# Reading a nanobody interface on SdhE, one substitution at a time

The target is the FAD assembly factor SdhE from Gammaproteobacteria; the sequence here may be one domain of it.

Target sequence: MDHNRLRWAARRGMLELDLLLTTFVERGYPQARPEDQARFERLLTCEDQDLFGWLMGRSEAPDAELRAIVAVVLDVCRAAP

Starting nanobody, numbered sequentially from its first residue: QVQLQESGGGLVQAGGSLRLSCATSTHIDDLMLVAWFRQAPGKEREFVAVLRIFPDSTDYANSVKNRFTISRDNAKNTVYLQMNSLKPEDTAVYYCAAAERNGSYRKPESYANWGQGTQVTVSS

Computed backbone of the complex, before any changes:
Amino acid sequence: MDHNRLRWAARRGMLELDLLLTTFVERGYPQARPEDQARFERLLTCEDQDLFGWLMGRSEAPDAELRAIVAVVLDVCRAAP
Amino acid sequence: QVQLQESGGGLVQAGGSLRLSCATSTHIDDLMLVAWFRQAPGKEREFVAVLRIFPDSTDYANSVKNRFTISRDNAKNTVYLQMNSLKPEDTAVYYCAAAERNGSYRKPESYANWGQGTQVTVSS
């Protein structure tokens, strides 16, 4: 399983971004549907500035697939204790 | 700690091709980013291309898109930059850089490991 590589890829060196991405890796990704797992892996290929803007609600991702997974990540993170 | 050694630079006519190699001292799958930067005299080092190891993806500077291709050969621990349709503006020292952390890939500051550079000169 590539979970350790996924965890490694999610760490960007930006506090707020790392918290959101690693929370999803630990709490959301294992339970996610295969299509959302693939969307998250694609999200990890994006630049940090874009990820930060989308996840902080300062800009909107340009395509529906990225917008969908951003919403899923935020839902999981809001549900975390 | 990761050592990088570039090769393949040289003098080539405009319109020609070169393939640069970057040999890494570690397995490529132990890295997250391998990129090429270039620096012309008196200018800042600029992003050329990146290979993200996981998730597997590539990106390029607009000035080289569709002319340059980054690739890898895991068996040889080597990353390549195939440069086609070369222009005099491509003249520079080309540097290989590597990072063990995913993240911003267009900034030189994101990379802890650098090669010595290889000169590419494109004559008109």

Everything below is computed, not measured: the structures are predicted, and each effect on binding is inferred from how a structure prediction model rated the interface.

## The Arg5–Ala9 helix and the Thr45–Asp48 stretch

The first step was p.Phe54Leu, in CDR2 of the binder. It is predicted to destabilize the complex, so the starting design stayed the current lead. Phe54 packed against Arg5, Leu6 and Ala9 on a helix of the target. With leucine there, the model no longer placed the binder with confidence, so there are no new contacts to compare. Leucine is hydrophobic too, so a loss of greasy character is not an obvious explanation, and the contacts leave the cause open.

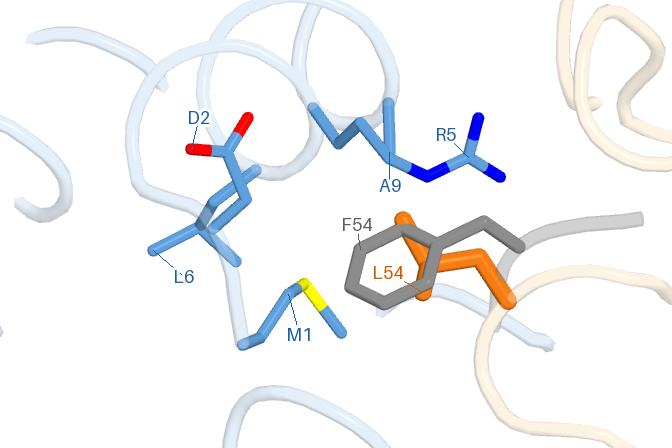
Close-up of p.Phe54Leu, with the old side chain in gray, the new one in orange and the target's Met1, Asp2, Arg5, Leu6 and Ala9 in blue. These views use one predicted model apiece and draw its polar contacts as dashes; the text follows the consensus of the predictions, so the two can differ.

The second step joined a CDR2 change to a CDR3 change: p.Arg52Phe/p.Ser104Arg. The pair is predicted to destabilize the complex and was not kept. In the lead, the side chain of Arg52 hydrogen-bonded to the backbone of the target's Thr45 and packed on that residue, but it also sat near Arg12, another positive charge. Ser104 hydrogen-bonded to the target's Asp48 through both its backbone and its side chain. The double variant had no reliable predicted placement, and the result cannot be assigned to either substitution.

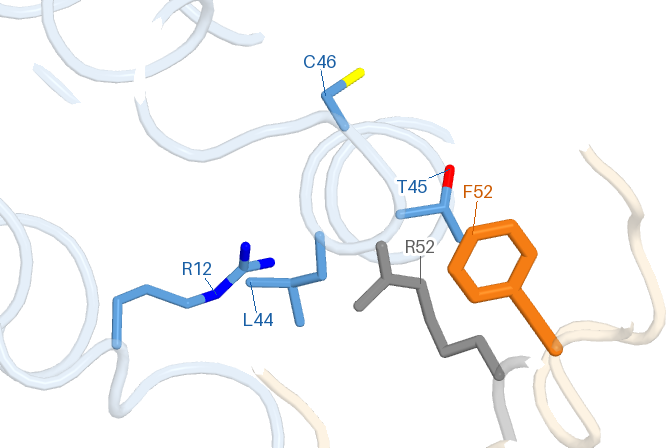
Close-up of p.Arg52Phe, with the target's Arg12, Leu44, Thr45 and Cys46.

Next came p.Ser104Arg by itself. This substitution alone is also predicted to destabilize the complex, and the lead was unchanged. The serine's hydrogen bonds to Asp48 were at stake, and the model settled on no trustworthy arrangement to replace them. An arginine near Glu47 and Asp48 looks sensible on charge alone, so the likeliest reading is that opposite charge was not enough in this version of the binder. The result shows that Ser104Arg was unfavorable without Arg52Phe, but says nothing about Arg52Phe alone.

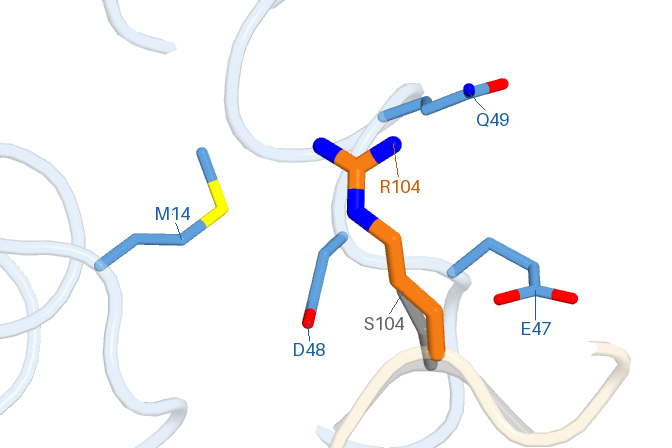
Close-up of p.Ser104Arg, laid onto the earlier design's pose, with the target's Met14, Glu47, Asp48 and Gln49.

The fourth step, p.Met32Pro, moved to CDR1. It is predicted to destabilize the complex, and methionine stayed. Met32 packed on the target's Trp8 and Ala9, a greasy patch that suits a long, flexible, hydrophobic side chain. Proline is shorter and rigid, which probably makes it a poor stand-in. The prediction for the variant was too uncertain to show what became of the patch.

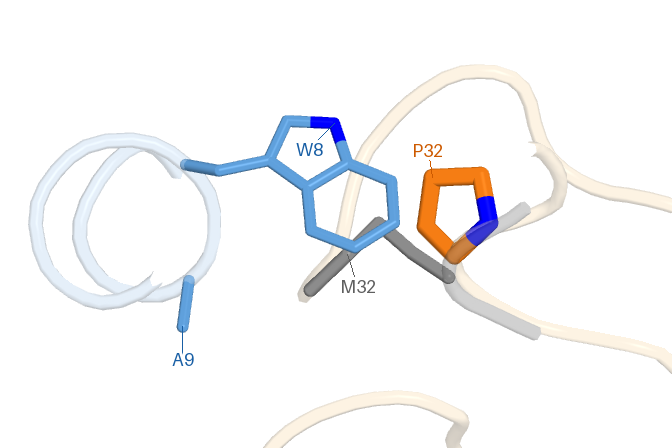
Close-up of p.Met32Pro, with the target's Trp8 and Ala9.

## CDR3 along Trp8 and Glu47

Step five changed two CDR3 residues together: p.Glu100Met/p.Tyr105Phe. The pair is predicted to stabilize the complex, and it became the current lead. The backbone of residue 100 kept its hydrogen bond to the target's Trp8, now with a hydrophobic side chain attached instead of a negatively charged one. Residue 105 still packed on Glu47, and its backbone gained a hydrogen bond to that same residue. There were losses too: Ser57 no longer packed on Thr45, and the backbone of Ser104 let go of Asp48. Arg52 was also no longer close to the like-charged Arg12. Swapping a charge for a greasy side chain near Trp8 may have helped, but the substitutions were never separated, so neither can claim the gain.

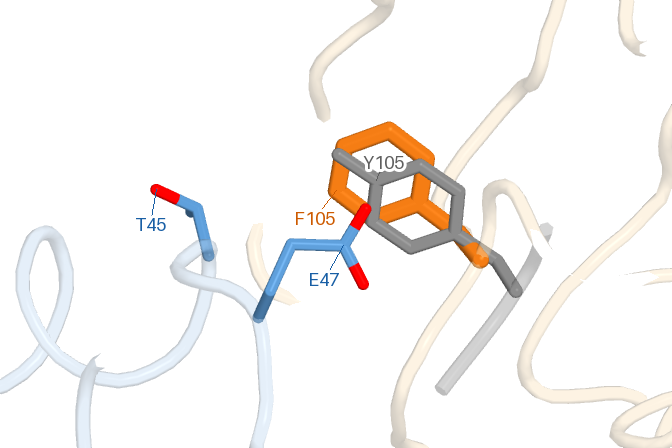
Close-up of p.Tyr105Phe, with the target's Thr45 and Glu47.

On this new lead, step six tried p.Ser104Tyr. It is predicted to destabilize the complex by a large margin, and serine was retained. By this point Ser104 made only marginal contact with Glu47, Asp48 and Gln49, so there was little for the substitution to remove. The problem more likely lies in what tyrosine brought: a bulky ring with no positive charge to offer two acidic neighbors. With no dependable placement for the variant, that remains a guess.

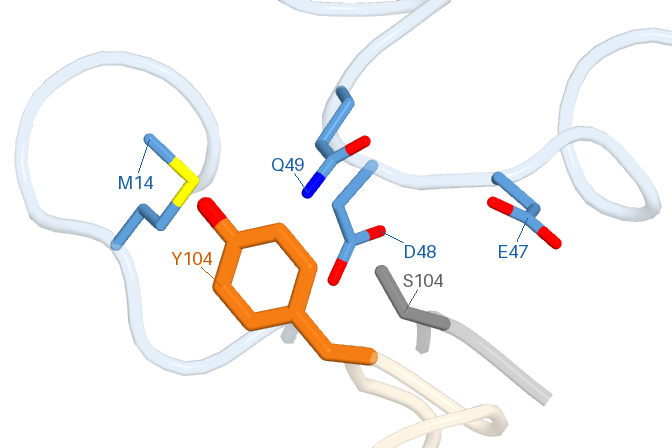
Close-up of p.Ser104Tyr, with the target's Met14, Glu47, Asp48 and Gln49.

The seventh step paired CDR1 with CDR3 in p.Leu31Ile/p.Phe105Arg. Together these are predicted to destabilize the complex, and neither was carried forward. The new Arg105 did form a salt bridge with the target's Glu47, while keeping the packing and the backbone hydrogen bond that Phe105 had made. Its neighbor Arg106, however, lost its own salt bridge and packing on Glu47. One plausible reading is that two arginines competed for a single acid, so the new charge replaced an interaction instead of adding one. In CDR1, Ile31 kept a slight contact with Trp8 but lost the one with Arg5. The pair was not split, so the share of each change is unknown.

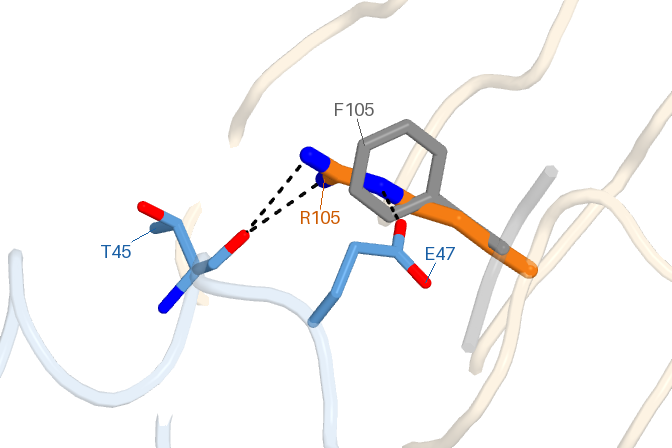
Close-up of p.Phe105Arg, with the target's Thr45 and Glu47.

Step eight was p.Gly103Tyr, in the middle of CDR3. This is predicted to destabilize the complex strongly, and glycine stayed. Gly103 lay lightly against Arg12, Cys46, Glu47 and Asp48, in a stretch where the binder's loop runs close to the target. A large side chain probably has no comfortable place there, although the model offered no confident arrangement that would show a clash.

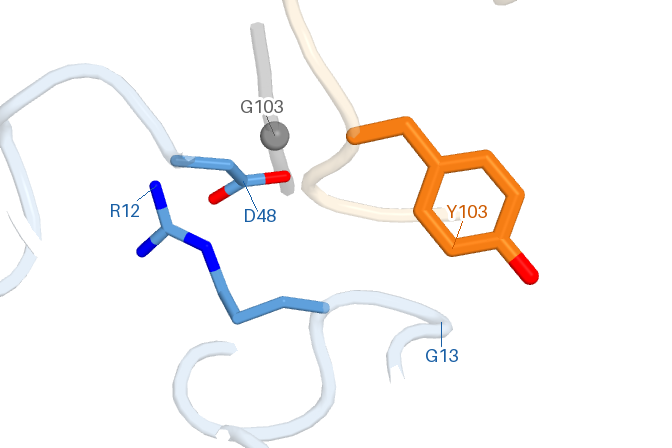
Close-up of p.Gly103Tyr, with the target's Arg12, Gly13 and Asp48.

The same position was tested again with p.Gly103Arg. Once more the complex is predicted to be greatly destabilized, and the lead did not change. Arginine could in principle have answered the acidic Glu47 and Asp48, yet it fared badly, as the uncharged tyrosine had. That points toward the cost of having a large side chain here at all, whatever its charge. Again the prediction gave no pose firm enough to inspect.

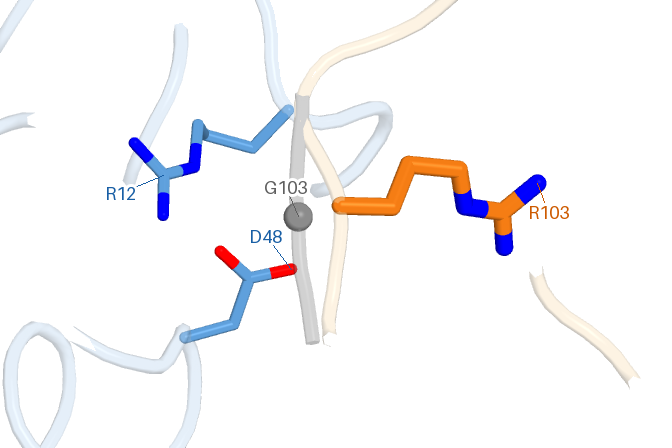
Close-up of p.Gly103Arg, with the target's Arg12 and Asp48.

## CDR2 and CDR1 around Thr45 and Arg5

Step ten was p.Arg52Phe, this time without a partner. It is predicted to stabilize the complex, and it was carried forward. The arginine's side-chain hydrogen bond to the backbone of the target's Thr45 disappeared, but Phe52 still packed on that residue. Nearby, Phe54 gained packing on Glu41, while Pro55 lost its packing on Leu44. An aromatic ring can cover Thr45 without bringing a positive charge into the neighborhood of Arg12, which may be why the trade paid off. The earlier failure of this substitution came alongside Ser104Arg and in a different version of the binder, so the two results do not conflict.

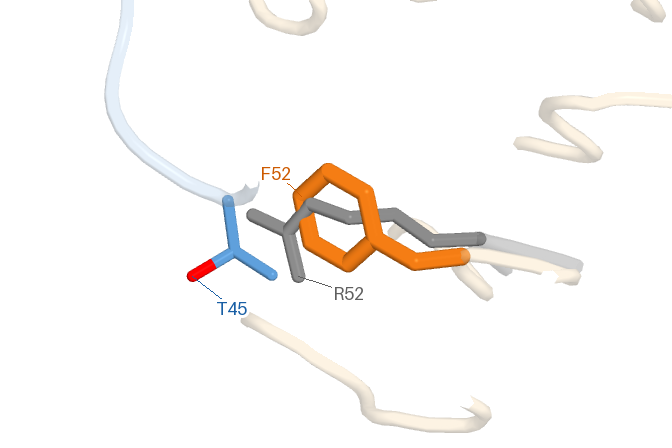
Close-up of p.Arg52Phe, with the target's Thr45.

Step eleven returned to residue 54 with p.Phe54Val. It is predicted to leave the stability of the complex essentially unchanged, so phenylalanine was kept. Val54 held on to Arg5 and Ala9 and picked up Met1, but gave up Leu6 and Glu41. Elsewhere, the binder's Asp29 gained a salt bridge with Arg5, while Asn102 lost its side-chain hydrogen bond to the backbone of Leu44. Gains and losses appear to have roughly balanced. Since valine is smaller even than leucine, side-chain size alone does not explain the earlier setback with Phe54Leu.

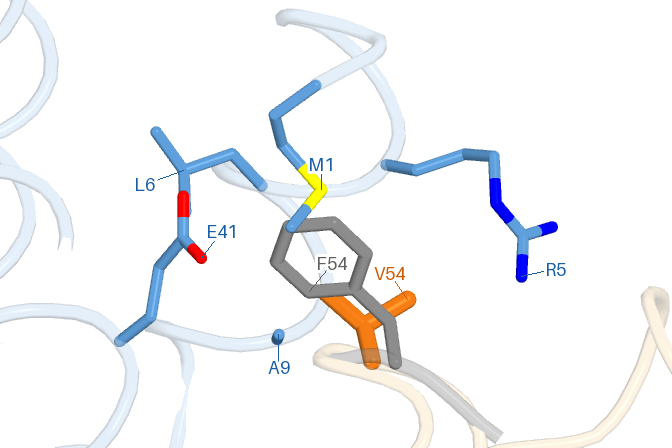
Close-up of p.Phe54Val, with the target's Met1, Arg5, Leu6, Ala9 and Glu41.

The next substitution was p.Ile53Thr, right beside it. It is predicted to stabilize the complex, and threonine joined the current lead. Ile53 had touched the target's Arg5 only lightly, whereas Thr53 formed a hydrogen bond with it. The chemistry is easy to follow: a purely hydrophobic side chain has little to offer a charged arginine, while a small polar one can bond with it. No other contact was reported to change, which makes this a comparatively clean result.

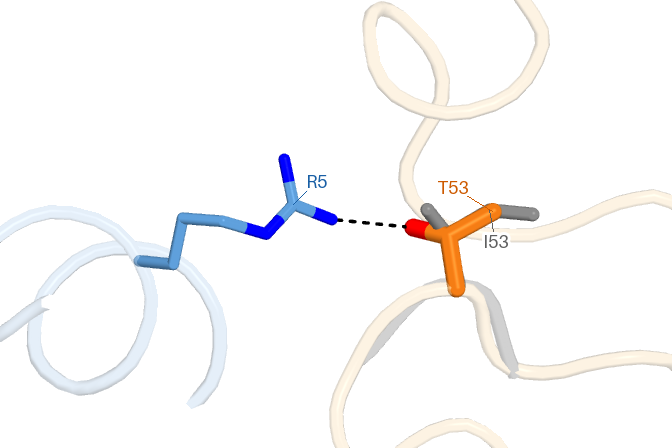
Close-up of p.Ile53Thr, with the target's Arg5.

Step thirteen went to CDR1 with p.Asp30Tyr. It is predicted to destabilize the complex, so aspartate remained. Direct contact hardly changed, since both side chains only grazed the target's Trp8. Further away, Arg101 gained packing on Arg11, but Phe54 lost its packing on Met1 and Glu41. The weaker hold of Phe54 may account for part of the drop, though the contacts do not show why a change at residue 30 would cause it.

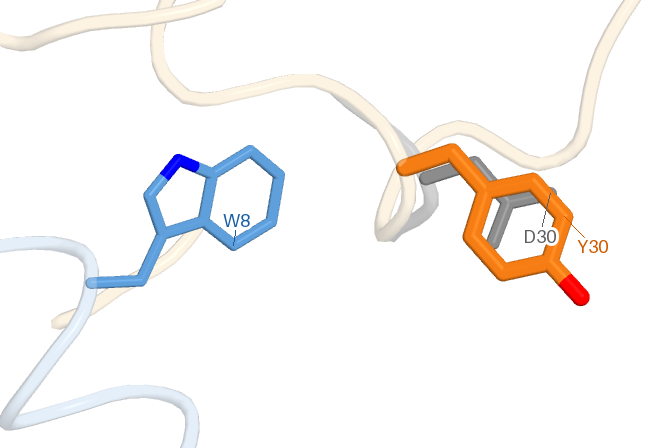
Close-up of p.Asp30Tyr, with the target's Trp8.

## CDR3 at the acidic Glu47–Asp48 corner, and CDR1 beside Trp8

Step fourteen was p.Arg106Phe. It is predicted to destabilize the complex severely, and arginine stayed. Arg106 held the target's Glu47 in several ways at once, through a salt bridge, packing and a backbone hydrogen bond. Phenylalanine carries no charge and cannot form that salt bridge, which is the most likely reason for the fall. The model found no convincing placement for the variant.

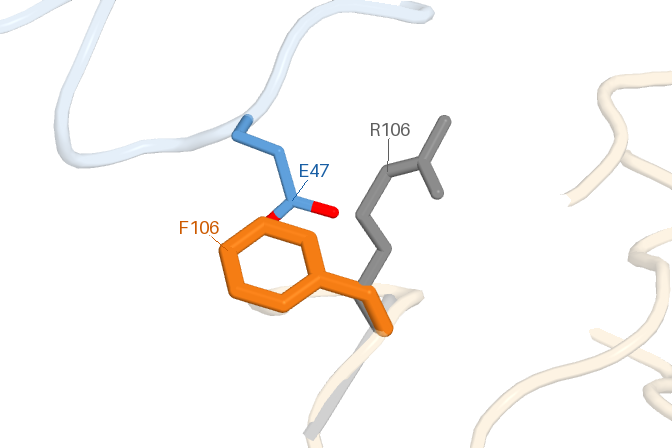
Close-up of p.Arg106Phe, laid onto the earlier design's pose, with the target's Glu47.

Step fifteen brought back p.Ser104Arg, now on a binder that also carried Met100, Phe105, Phe52 and Thr53. Here it is predicted to stabilize the complex, and it became part of the lead. Ser104 had only skimmed Glu47 and Asp48; Arg104 packed on the neighboring Gln49. Arg101 also gained packing on Arg11, while Phe54 lost Met1. A positive charge near two acids may help, although no salt bridge appeared at this position. The same substitution was unfavorable in the starting design, so its value depends on its surroundings, and which of the intervening changes made the difference was not tested.

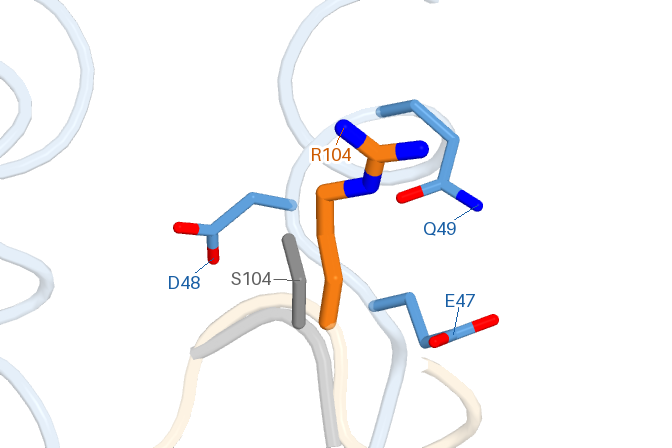
Close-up of p.Ser104Arg, with the target's Glu47, Asp48 and Gln49.

Step sixteen was p.Gly103Pro. It is predicted to destabilize the complex by a wide margin, and glycine held its place. The backbone hydrogen bond between residue 103 and the target's Asp48 survived, so its loss is not the explanation. The damage showed up on either side: Met100 lost its backbone hydrogen bond to Trp8, and Arg101 no longer packed on Arg11 or Gly13. Phe54 regaining Met1 did not compensate. Proline is much more rigid than glycine, and probably kept the loop from settling as before.

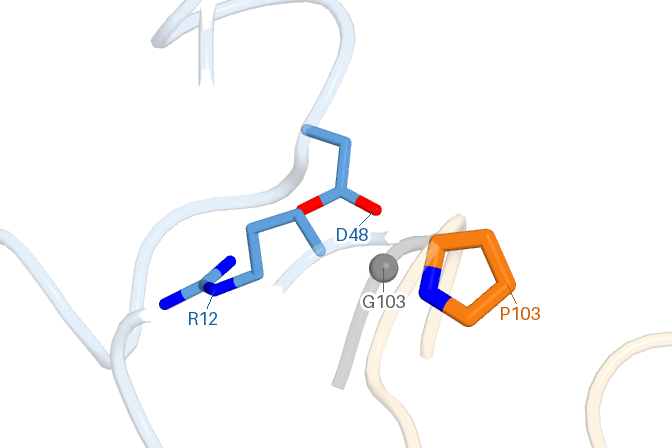
Close-up of p.Gly103Pro, with the target's Arg12 and Asp48.

Step seventeen was p.Leu31Asn, in CDR1. It is predicted to destabilize the complex heavily, and leucine was kept. Leu31 made only slight contact with the target's Arg5 and Trp8, so the size of the effect is surprising. Putting a polar side chain beside the greasy Trp8 is a plausible cause, but the variant had no confident pose to support it.

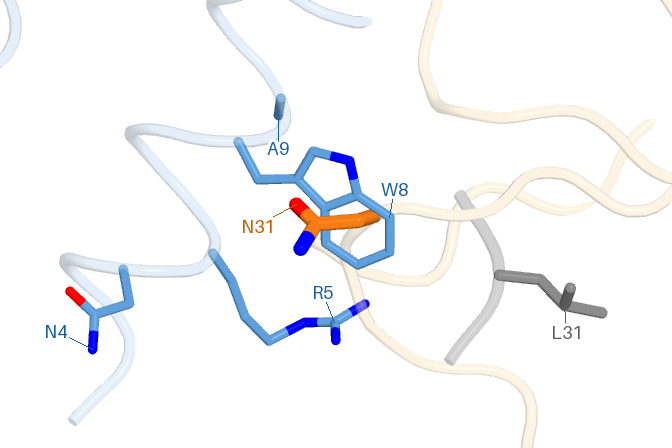
Close-up of p.Leu31Asn, laid onto the earlier design's pose, with the target's Asn4, Arg5, Trp8 and Ala9.

## The complete design

The best design overall was therefore the lead from step fifteen, which differs from the start by Arg52Phe, Ile53Thr, Glu100Met, Ser104Arg and Tyr105Phe. Its complex is predicted to be far more stable than that of the starting nanobody.

Final nanobody sequence: QVQLQESGGGLVQAGGSLRLSCATSTHIDDLMLVAWFRQAPGKEREFVAVLFTFPDSTDYANSVKNRFTISRDNAKNTVYLQMNSLKPEDTAVYYCAAAMRNGRFRKPESYANWGQGTQVTVSS

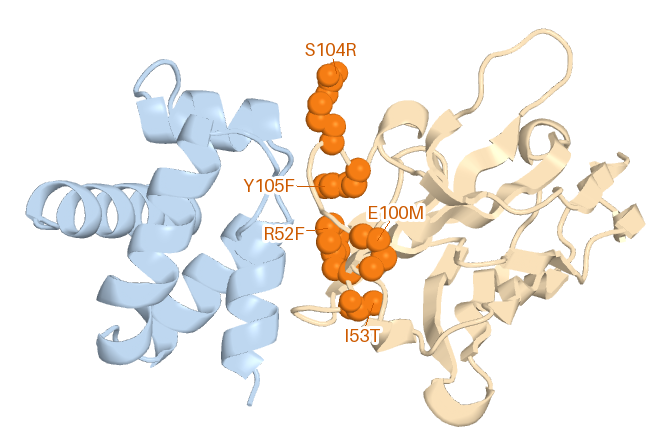
The whole final complex, with the target in pale blue, the binder in pale orange and the side chains that differ from the start as orange spheres.

## What this target wants from a binder

The predictions favor a binder that treats this surface as distinct neighborhoods. Around Trp8 and Ala9 they favor hydrophobic side chains: Met32 and Leu31 in CDR1, where proline and asparagine respectively did poorly. Met100 fits the same pattern, but it arrived together with Phe105, so its own contribution is unproven.

In CDR2, Phe52 is favored for covering Thr45, and a small polar threonine at 53 for bonding with Arg5. Residue 54 calls for a hydrophobic side chain, but the preference among them is unclear: valine matched phenylalanine in a later lead, while leucine lost in the starting design.

Glu47 calls for a positive charge, and Arg106 supplies it. Adding another arginine at 105 looked unhelpful, though that test also included a change at Leu31. Arginine at 104 is favored only in the improved binder, and tyrosine there is best avoided. Gly103 should be left alone: a bulky ring, a charged chain and a rigid proline were all predicted to be strongly harmful.

The wider lesson is to judge a substitution in its context. Ser104Arg went from unfavorable to favorable as the residues around it changed, so one failure in an early design is not a reason to discard a chemically sensible idea for good.